# Editing a nanobody against a DUF6673 protein

The target was a DUF6673 domain-containing protein from Cellulosilyticum.

Target sequence: MIKVNDVELNFDVMDAVQLENYEAALLKVKNTNPAKGLSASGRIKEQCNVVKTFFDEACGAGTAEALFGDSYNYRTHYEAFESFINMISEETKKEQKAMDERVAKYTLNRAQRRAK

Starting nanobody, numbered sequentially: QVQLQESGGGLVQAGDSLRLSCAASGRTFIIRAMGWFRQAPGKEREFVAGIFWLRGSTHYADFVKGRFTISRDNVKNTVYLQMNSLKPEDTAVYYCAAVSLGEDDLGEENFDYWGQGTQVTVSS

The predicted pose of the binder on its target:
Amino acid sequence: MIKVNDVELNFDVMDAVQLENYEAALLKVKNTNPAKGLSASGRIKEQCNVVKTFFDEACGAGTAEALFGDSYNYRTHYEAFESFINMISEETKKEQKAMDERVAKYTLNRAQRRAK
Amino acid sequence: QVQLQESGGGLVQAGDSLRLSCAASGRTFIIRAMGWFRQAPGKEREFVAGIFWLRGSTHYADFVKGRFTISRDNVKNTVYLQMNSLKPEDTAVYYCAAVSLGEDDLGEENFDYWGQGTQVTVSS
């Protein structure tokens, strides 16, 4: 169960479709730049809208409304974004670790994992 | 996208110090970590130092420990590499690079954004 700012989000790292939606949404954020020439308030609105769109694409329509309402506060948006990404990363690592330990139990000649 | 711009490179003598800067712009809220790589002529690019944005933990290649220090200024979205006791072997193009959110590991393959590089030349 993933919660951001006391809002329960509909997301399961073990669901392939949800994970694909998350990956695609995140790639859109990573591959775009803010438009040049925006005012300070325009830059804040643009960045907040990117986060709102991310949450709706990753977690379903209505998610950004539940998280932010009509707010365009930059800090709340980037903190929610960072928190969600970190939770997904941590949950994914937890599930991968559990899978690796299961495989190690059944493999007598396993190769050592590469150092990180 | 994130844009990275290095500065502070130049020609110095062995034993001198030099400070490199890397300013991040664009969608900087997606940065997880920043770091420095270097590439000398005829050699493969190699990791020098990295710093995680939130927790501030630092990592250094074995060959530069004790001589180089990485630090950050979160207000300016800028990372610095303080290079002391420079040697001719440190001559290289130094690249700033950034890891986006979703990665926890400073492997070269996880650095999604790269600067154009700044030349550091250390004469004997």

All structures and binding changes here were predicted by a computational model, not measured.

Step 1. The binder's R32 (CDR1) and Y113 (CDR3) were edited as R32T/Y113L. R32 had hydrogen-bonded to target N86, and Y113 to the backbone of target K30. Applied to the parent sequence, the best design so far, the pair strongly disfavored predicted binding. No reliable complex emerged. Threonine is much shorter than arginine and leucine lacks a hydroxyl, so both bonds may have been lost.

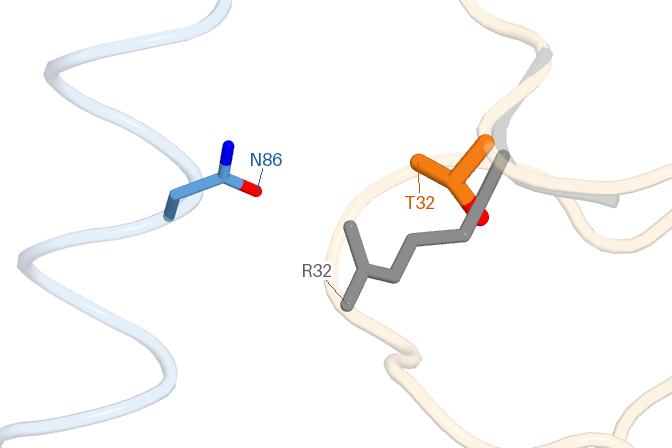
R32T beside target N86, with the old side chain gray, the new one orange and the target's residues blue. Each close-up shows one of several predicted models, with close polar atoms joined by dashes; the text goes by what most predictions agree on, which may be fewer bonds.

Step 2. R32N/D104S replaced the same arginine and a CDR3 aspartate, D104, which had rested against target K93 and formed a salt bridge with it. In silico, affinity declined sharply relative to the parent sequence. The variant could not be placed with confidence. Both new side chains are polar but neutral, so lost charge or reach could have been responsible.

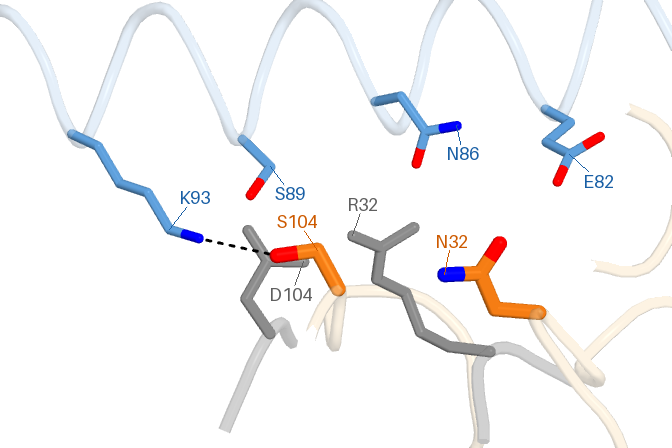
D104S and R32N with target E82, N86, S89 and K93.

Step 3. R27H/L54Q changed CDR1 and CDR2. Binder R27 had formed a salt bridge with target E46, hydrogen-bonded to V29 and T32, and lain against V29, N33, P34 and V50. Binder L54 had leaned on target E82. The edits left the modelled hold on the target far looser than the parent sequence's, with no dependable pose. Histidine, shorter and mostly neutral, probably could not do arginine's work, though L54Q may also have contributed.

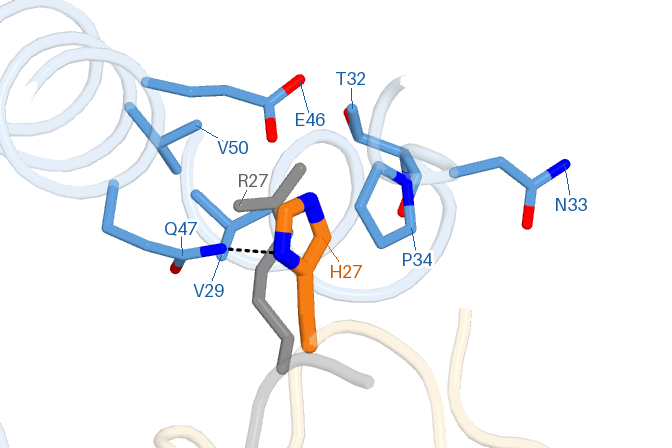
R27H among target V29, T32, N33, P34, E46, Q47 and V50.

Step 4. G26N/L54T replaced the binder's CDR1 glycine, which had only grazed target N33, P34 and Q47, and the leucine beside target E82. The bottom line was much poorer predicted binding. The geometry of the complex was uncertain, and the modest contacts of the original residues offered little explanation.

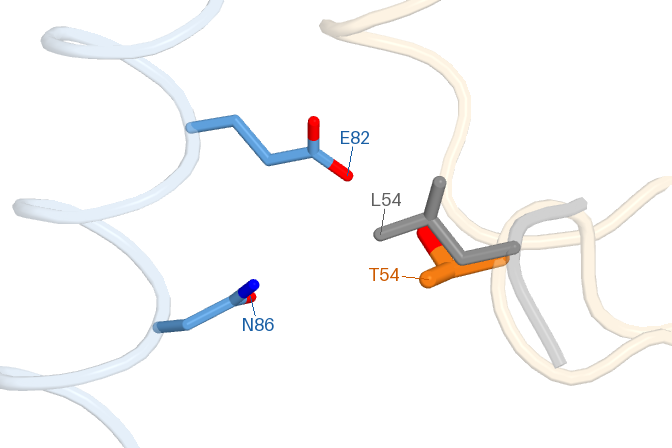
L54T, overlaid on the earlier design's pose, with target E82 and N86.

Step 5. F29Y/L101N changed two hydrophobic binder residues. F29 in CDR1 had nestled among target V29, Q47, V51, Y74, Y78 and F81, while L101 in CDR3 had covered F81, E82 and I85. Next to the parent sequence, the variant was predicted to bind far worse. It had no trustworthy pose. Both edits brought polar groups to largely nonpolar surfaces, where shedding water was probably costly.

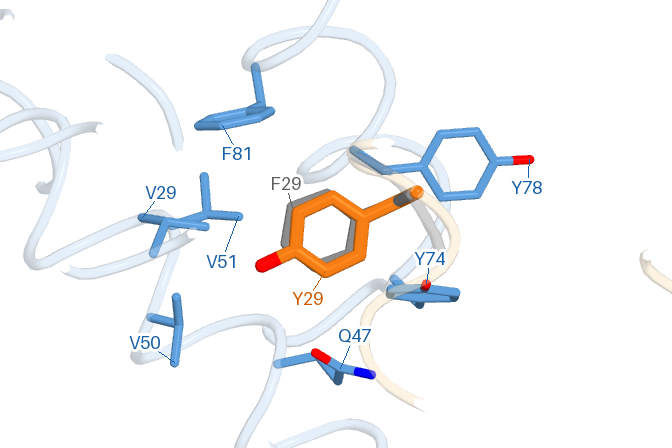
F29Y, overlaid on the earlier design's pose, among target V29, Q47, V51, Y74, Y78 and F81.

Step 6. F29S/D112E replaced the same phenylalanine in its pocket and the binder's CDR3 residue D112, which had no consistent target contact. Applied to the parent sequence, these edits heavily disfavored computed binding. The model settled on no convincing complex. Serine would leave most of the pocket empty, making it the likelier cause, although it was not tested alone.

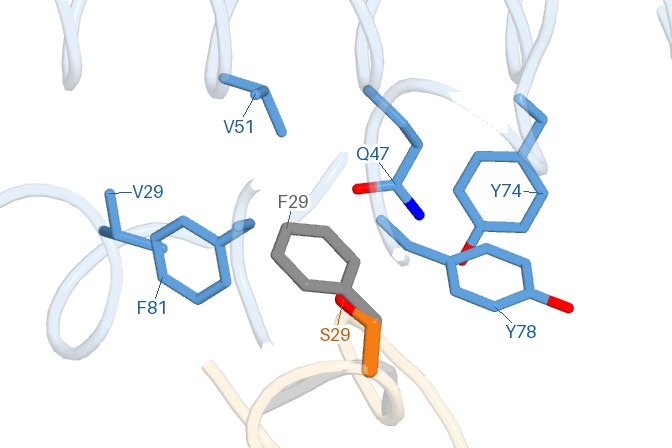
F29S, overlaid on the earlier design's pose, with target V29, Q47, V51, Y74, Y78 and F81.

Step 7. R27T/L101R replaced the binder arginine paired with target E46 and the leucine lying on target F81, E82 and I85. In silico, affinity fell far below that of the parent sequence. The binding mode was unresolved. Threonine cannot supply arginine's charge or length, and a charge at 101 may have suited F81 and I85 poorly, even with E82 nearby.

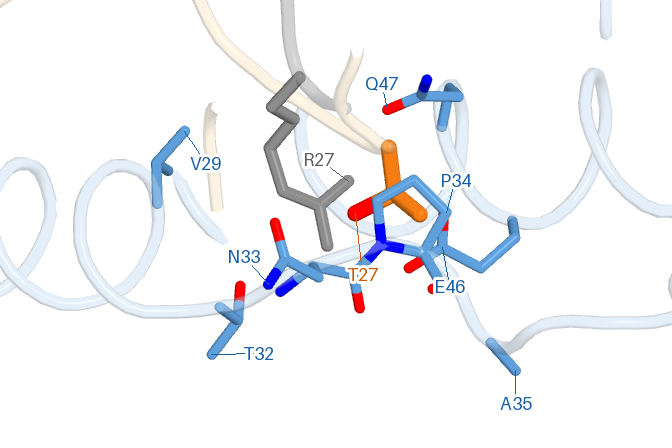
R27T, overlaid on the earlier design's pose, near target V29, T32, N33, P34, E46 and Q47.

Step 8. W53R changed a CDR2 tryptophan that had made no lasting contact with the target. The edit left the binder's predicted hold tighter than the parent sequence's. R53 formed a salt bridge with target E82, so the gain plausibly came from placing a long, positive side chain within reach of that acid. W53R was carried forward.

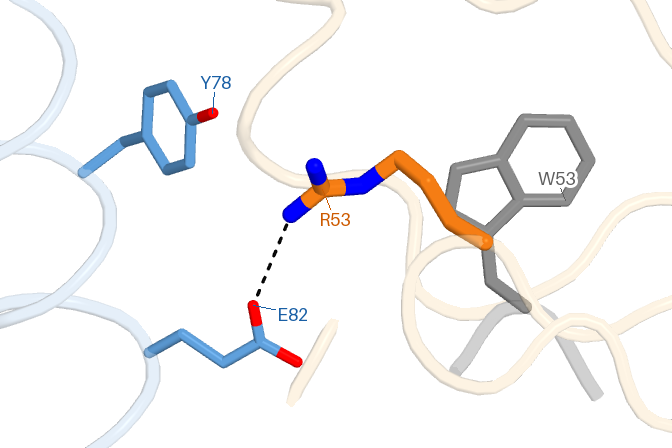
W53R with target Y78 and E82.

Step 9. D104L replaced the binder aspartate that had been paired with target K93. The bottom line was a large drop in predicted binding. L104 lay against target S89 instead, and binder R27 lost touch with target N33. Leucine cannot pair with lysine, and this single edit suggested that a nonpolar side chain was a poor match for this polar edge of the site.

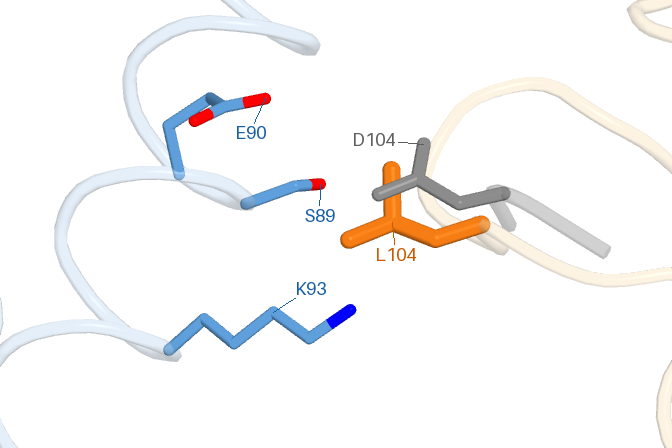
D104L with target S89, E90 and K93.

Step 10. F52S changed a CDR2 phenylalanine with no stable target contact. Next to the parent sequence, the variant was predicted to bind about equally well, and it was not kept. S52 also stayed clear of the target. Binder Q1 gained a backbone hydrogen bond to target N33, while binder R32, L54 and D104 lost their hydrogen bond to N86, contact with E82 and salt bridge with K93, respectively. That salt bridge alone therefore may not explain step 9.

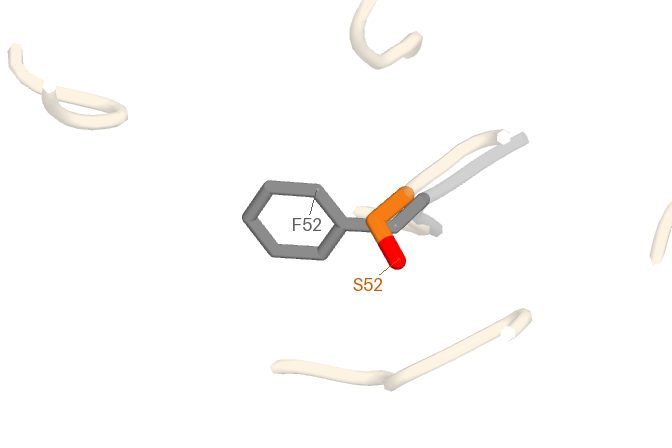
F52S, with no target residue close enough to be drawn.

Step 11. R27L/Y113F replaced binder R27, then bonded to target T32, E46 and Q47, and binder Y113, bonded to the target's K30 backbone. Applied to the parent sequence, the pair disfavored modelled binding. L27 rested against target V29, T32, P34 and Q47 without polar bonds, and F113 had no regular contact. Binder R32 and D112 gained salt bridges with target E82 and K30, and L54 reached Y78, but L101 left I85 and D104 drew back from K93. The new contacts apparently did not repay the losses.

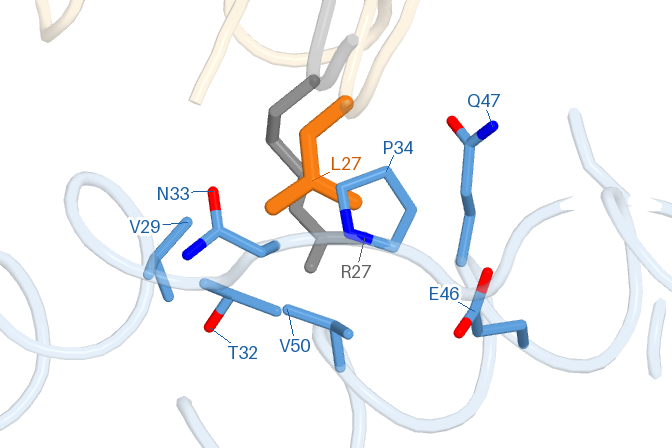
R27L among target V29, T32, N33, P34, E46, Q47 and V50.

Step 12. G26F/R53E replaced the binder glycine skimming target N33, P34 and Q47 and the arginine paired with target E82. In silico, affinity declined steeply from the parent sequence. No credible pose was found. E53 would be expected to repel E82, though the bulky ring at 26 could have added trouble of its own.

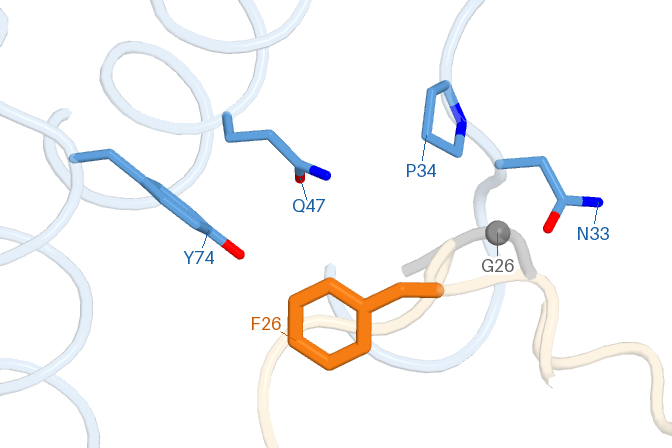
G26F, overlaid on the earlier design's pose, with target N33, P34, Q47 and Y74.

Step 13. G26I/L54K changed that same glycine and the binder leucine resting on target E82. The edits left the computed hold tighter than the parent sequence's. K54 formed a salt bridge with E82, while I26 only brushed target N33 and P34. Binder Q1 lost its backbone bonds to target K30 and T32, and R27 left N33, but V2 bonded to N33, Q3 bonded to the K30 backbone and I30 met V29. Added positive charge near E82 was a plausible cause, though not an isolated one. Both edits were carried forward.

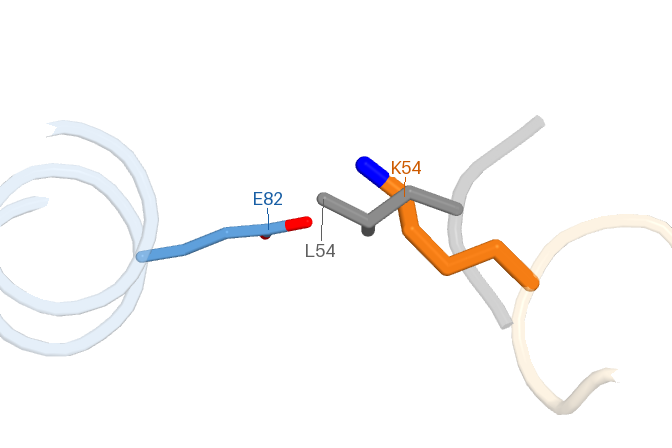
L54K beside target E82.

Step 14. L101I altered the binder leucine covering target F81, E82 and I85. The bottom line was essentially unaffected predicted binding, and the parent sequence stayed. I101 retained E82 and I85 but no longer touched F81. A similarly sized aliphatic side chain seemed to serve about as well.

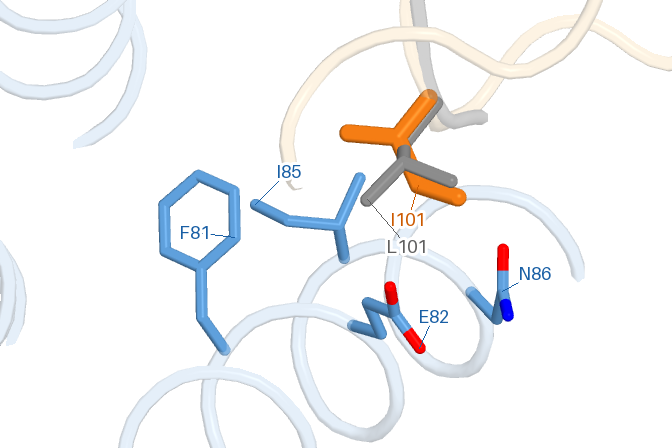
L101I with target F81, E82, I85 and N86.

Step 15. I26G/V99L restored glycine at binder position 26, where isoleucine had lightly touched target N33 and P34, and lengthened V99, a CDR3 residue without persistent target contact. Next to the parent sequence, the variant was predicted to bind better. G26 grazed target P34 and Q47, and L99 stayed off the target. Binder Q1 regained its backbone bonds to target K30 and T32 and touched N31, while the V2, Q3 and I30 contacts from step 13 disappeared. Glycine may have let the N-terminus settle back, or L99 may have helped shape CDR3. Both edits were carried forward.

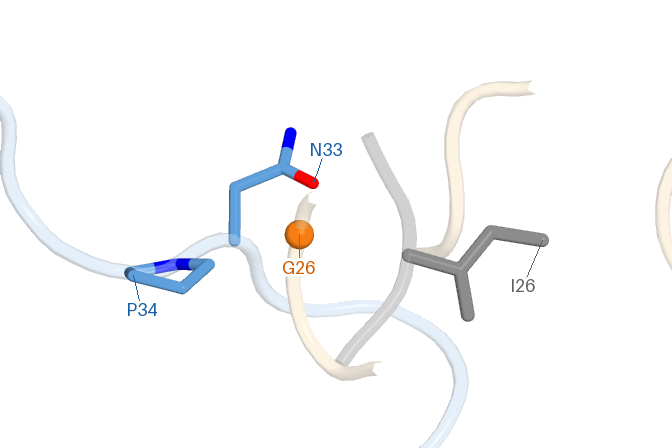
I26G near target N33 and P34.

Step 16. L101F put an aromatic ring in place of the binder leucine on target F81, E82 and I85. Applied to the parent sequence, it disfavored predicted binding. F101 kept F81 and I85, lost E82 and reached target L26 and K30. The ring touched more of the target but perhaps fitted less comfortably than leucine or isoleucine.

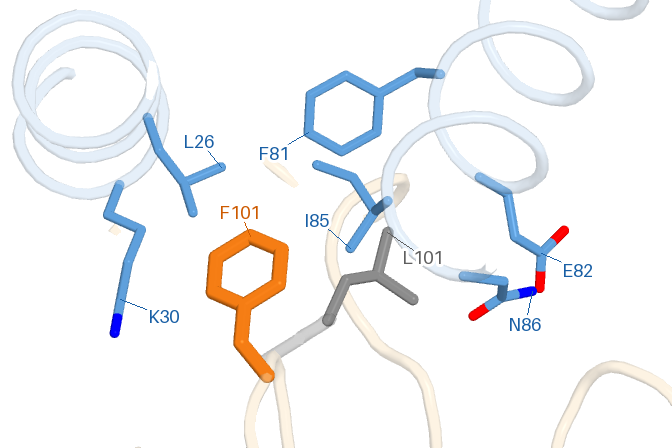
L101F among target L26, K30, F81, E82, I85 and N86.

Step 17. G26N/F29L replaced the binder glycine near target P34 and Q47 and the phenylalanine enclosed by target V29, Q47, V51, Y74, Y78 and F81. In silico, affinity dropped far below the parent sequence's, and no reliable complex formed. Leucine may have underfilled the pocket, but G26N also appeared in step 4's large loss, so the cause remained open.

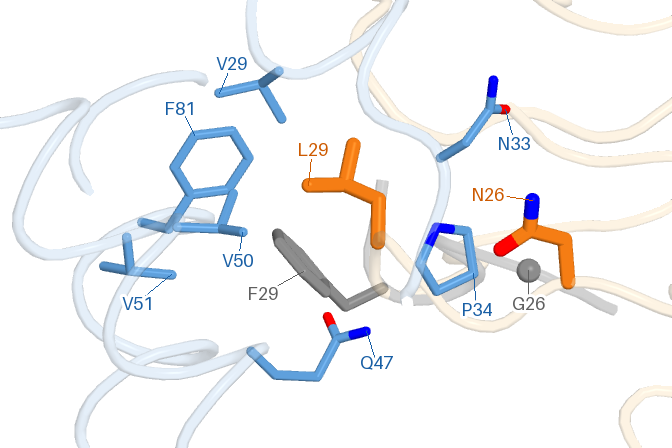
F29L and G26N with target V29, N33, P34, Q47, V50, V51 and F81.

The best design overall came from step 15. It carried W53R/L54K/V99L and was predicted to bind far better than the starting nanobody.

Final sequence: QVQLQESGGGLVQAGDSLRLSCAASGRTFIIRAMGWFRQAPGKEREFVAGIFRKRGSTHYADFVKGRFTISRDNVKNTVYLQMNSLKPEDTAVYYCAALSLGEDDLGEENFDYWGQGTQVTVSS

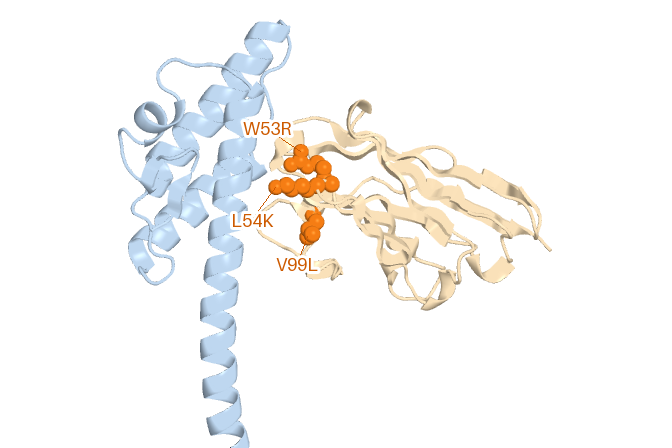
The final complex, with the target pale blue, the binder pale orange and side chains that differ from the start as orange spheres.

Against this target, the predictions favored two CDR1 anchors: F29 in the pocket around target V51, Y74, Y78 and F81, and R27, whose long, charged side chain paired with target E46 and hydrogen-bonded around T32 and Q47. Every variant replacing either was predicted to bind worse, although each carried a second edit. In CDR3, they favored leucine or isoleucine at 101 over target I85, and aspartate at 104 facing K93, despite the like charge of nearby E90. Target K30 was another hub in the final model, engaged by binder Q1, I30, S100, D112 and Y113.

The predictions also favored positive residues at binder 53 and 54, near target E82. Their salt bridges appeared when they were introduced but were not among the final model's steady contacts, so general charge complementarity may matter more than a fixed pair. Among single edits, the ones to avoid were leucine at 104 and phenylalanine at 101. The paired edits argued more tentatively against an acid at 53, asparagine at 26, polar side chains at 29 or 101, and giving up R32 or Y113.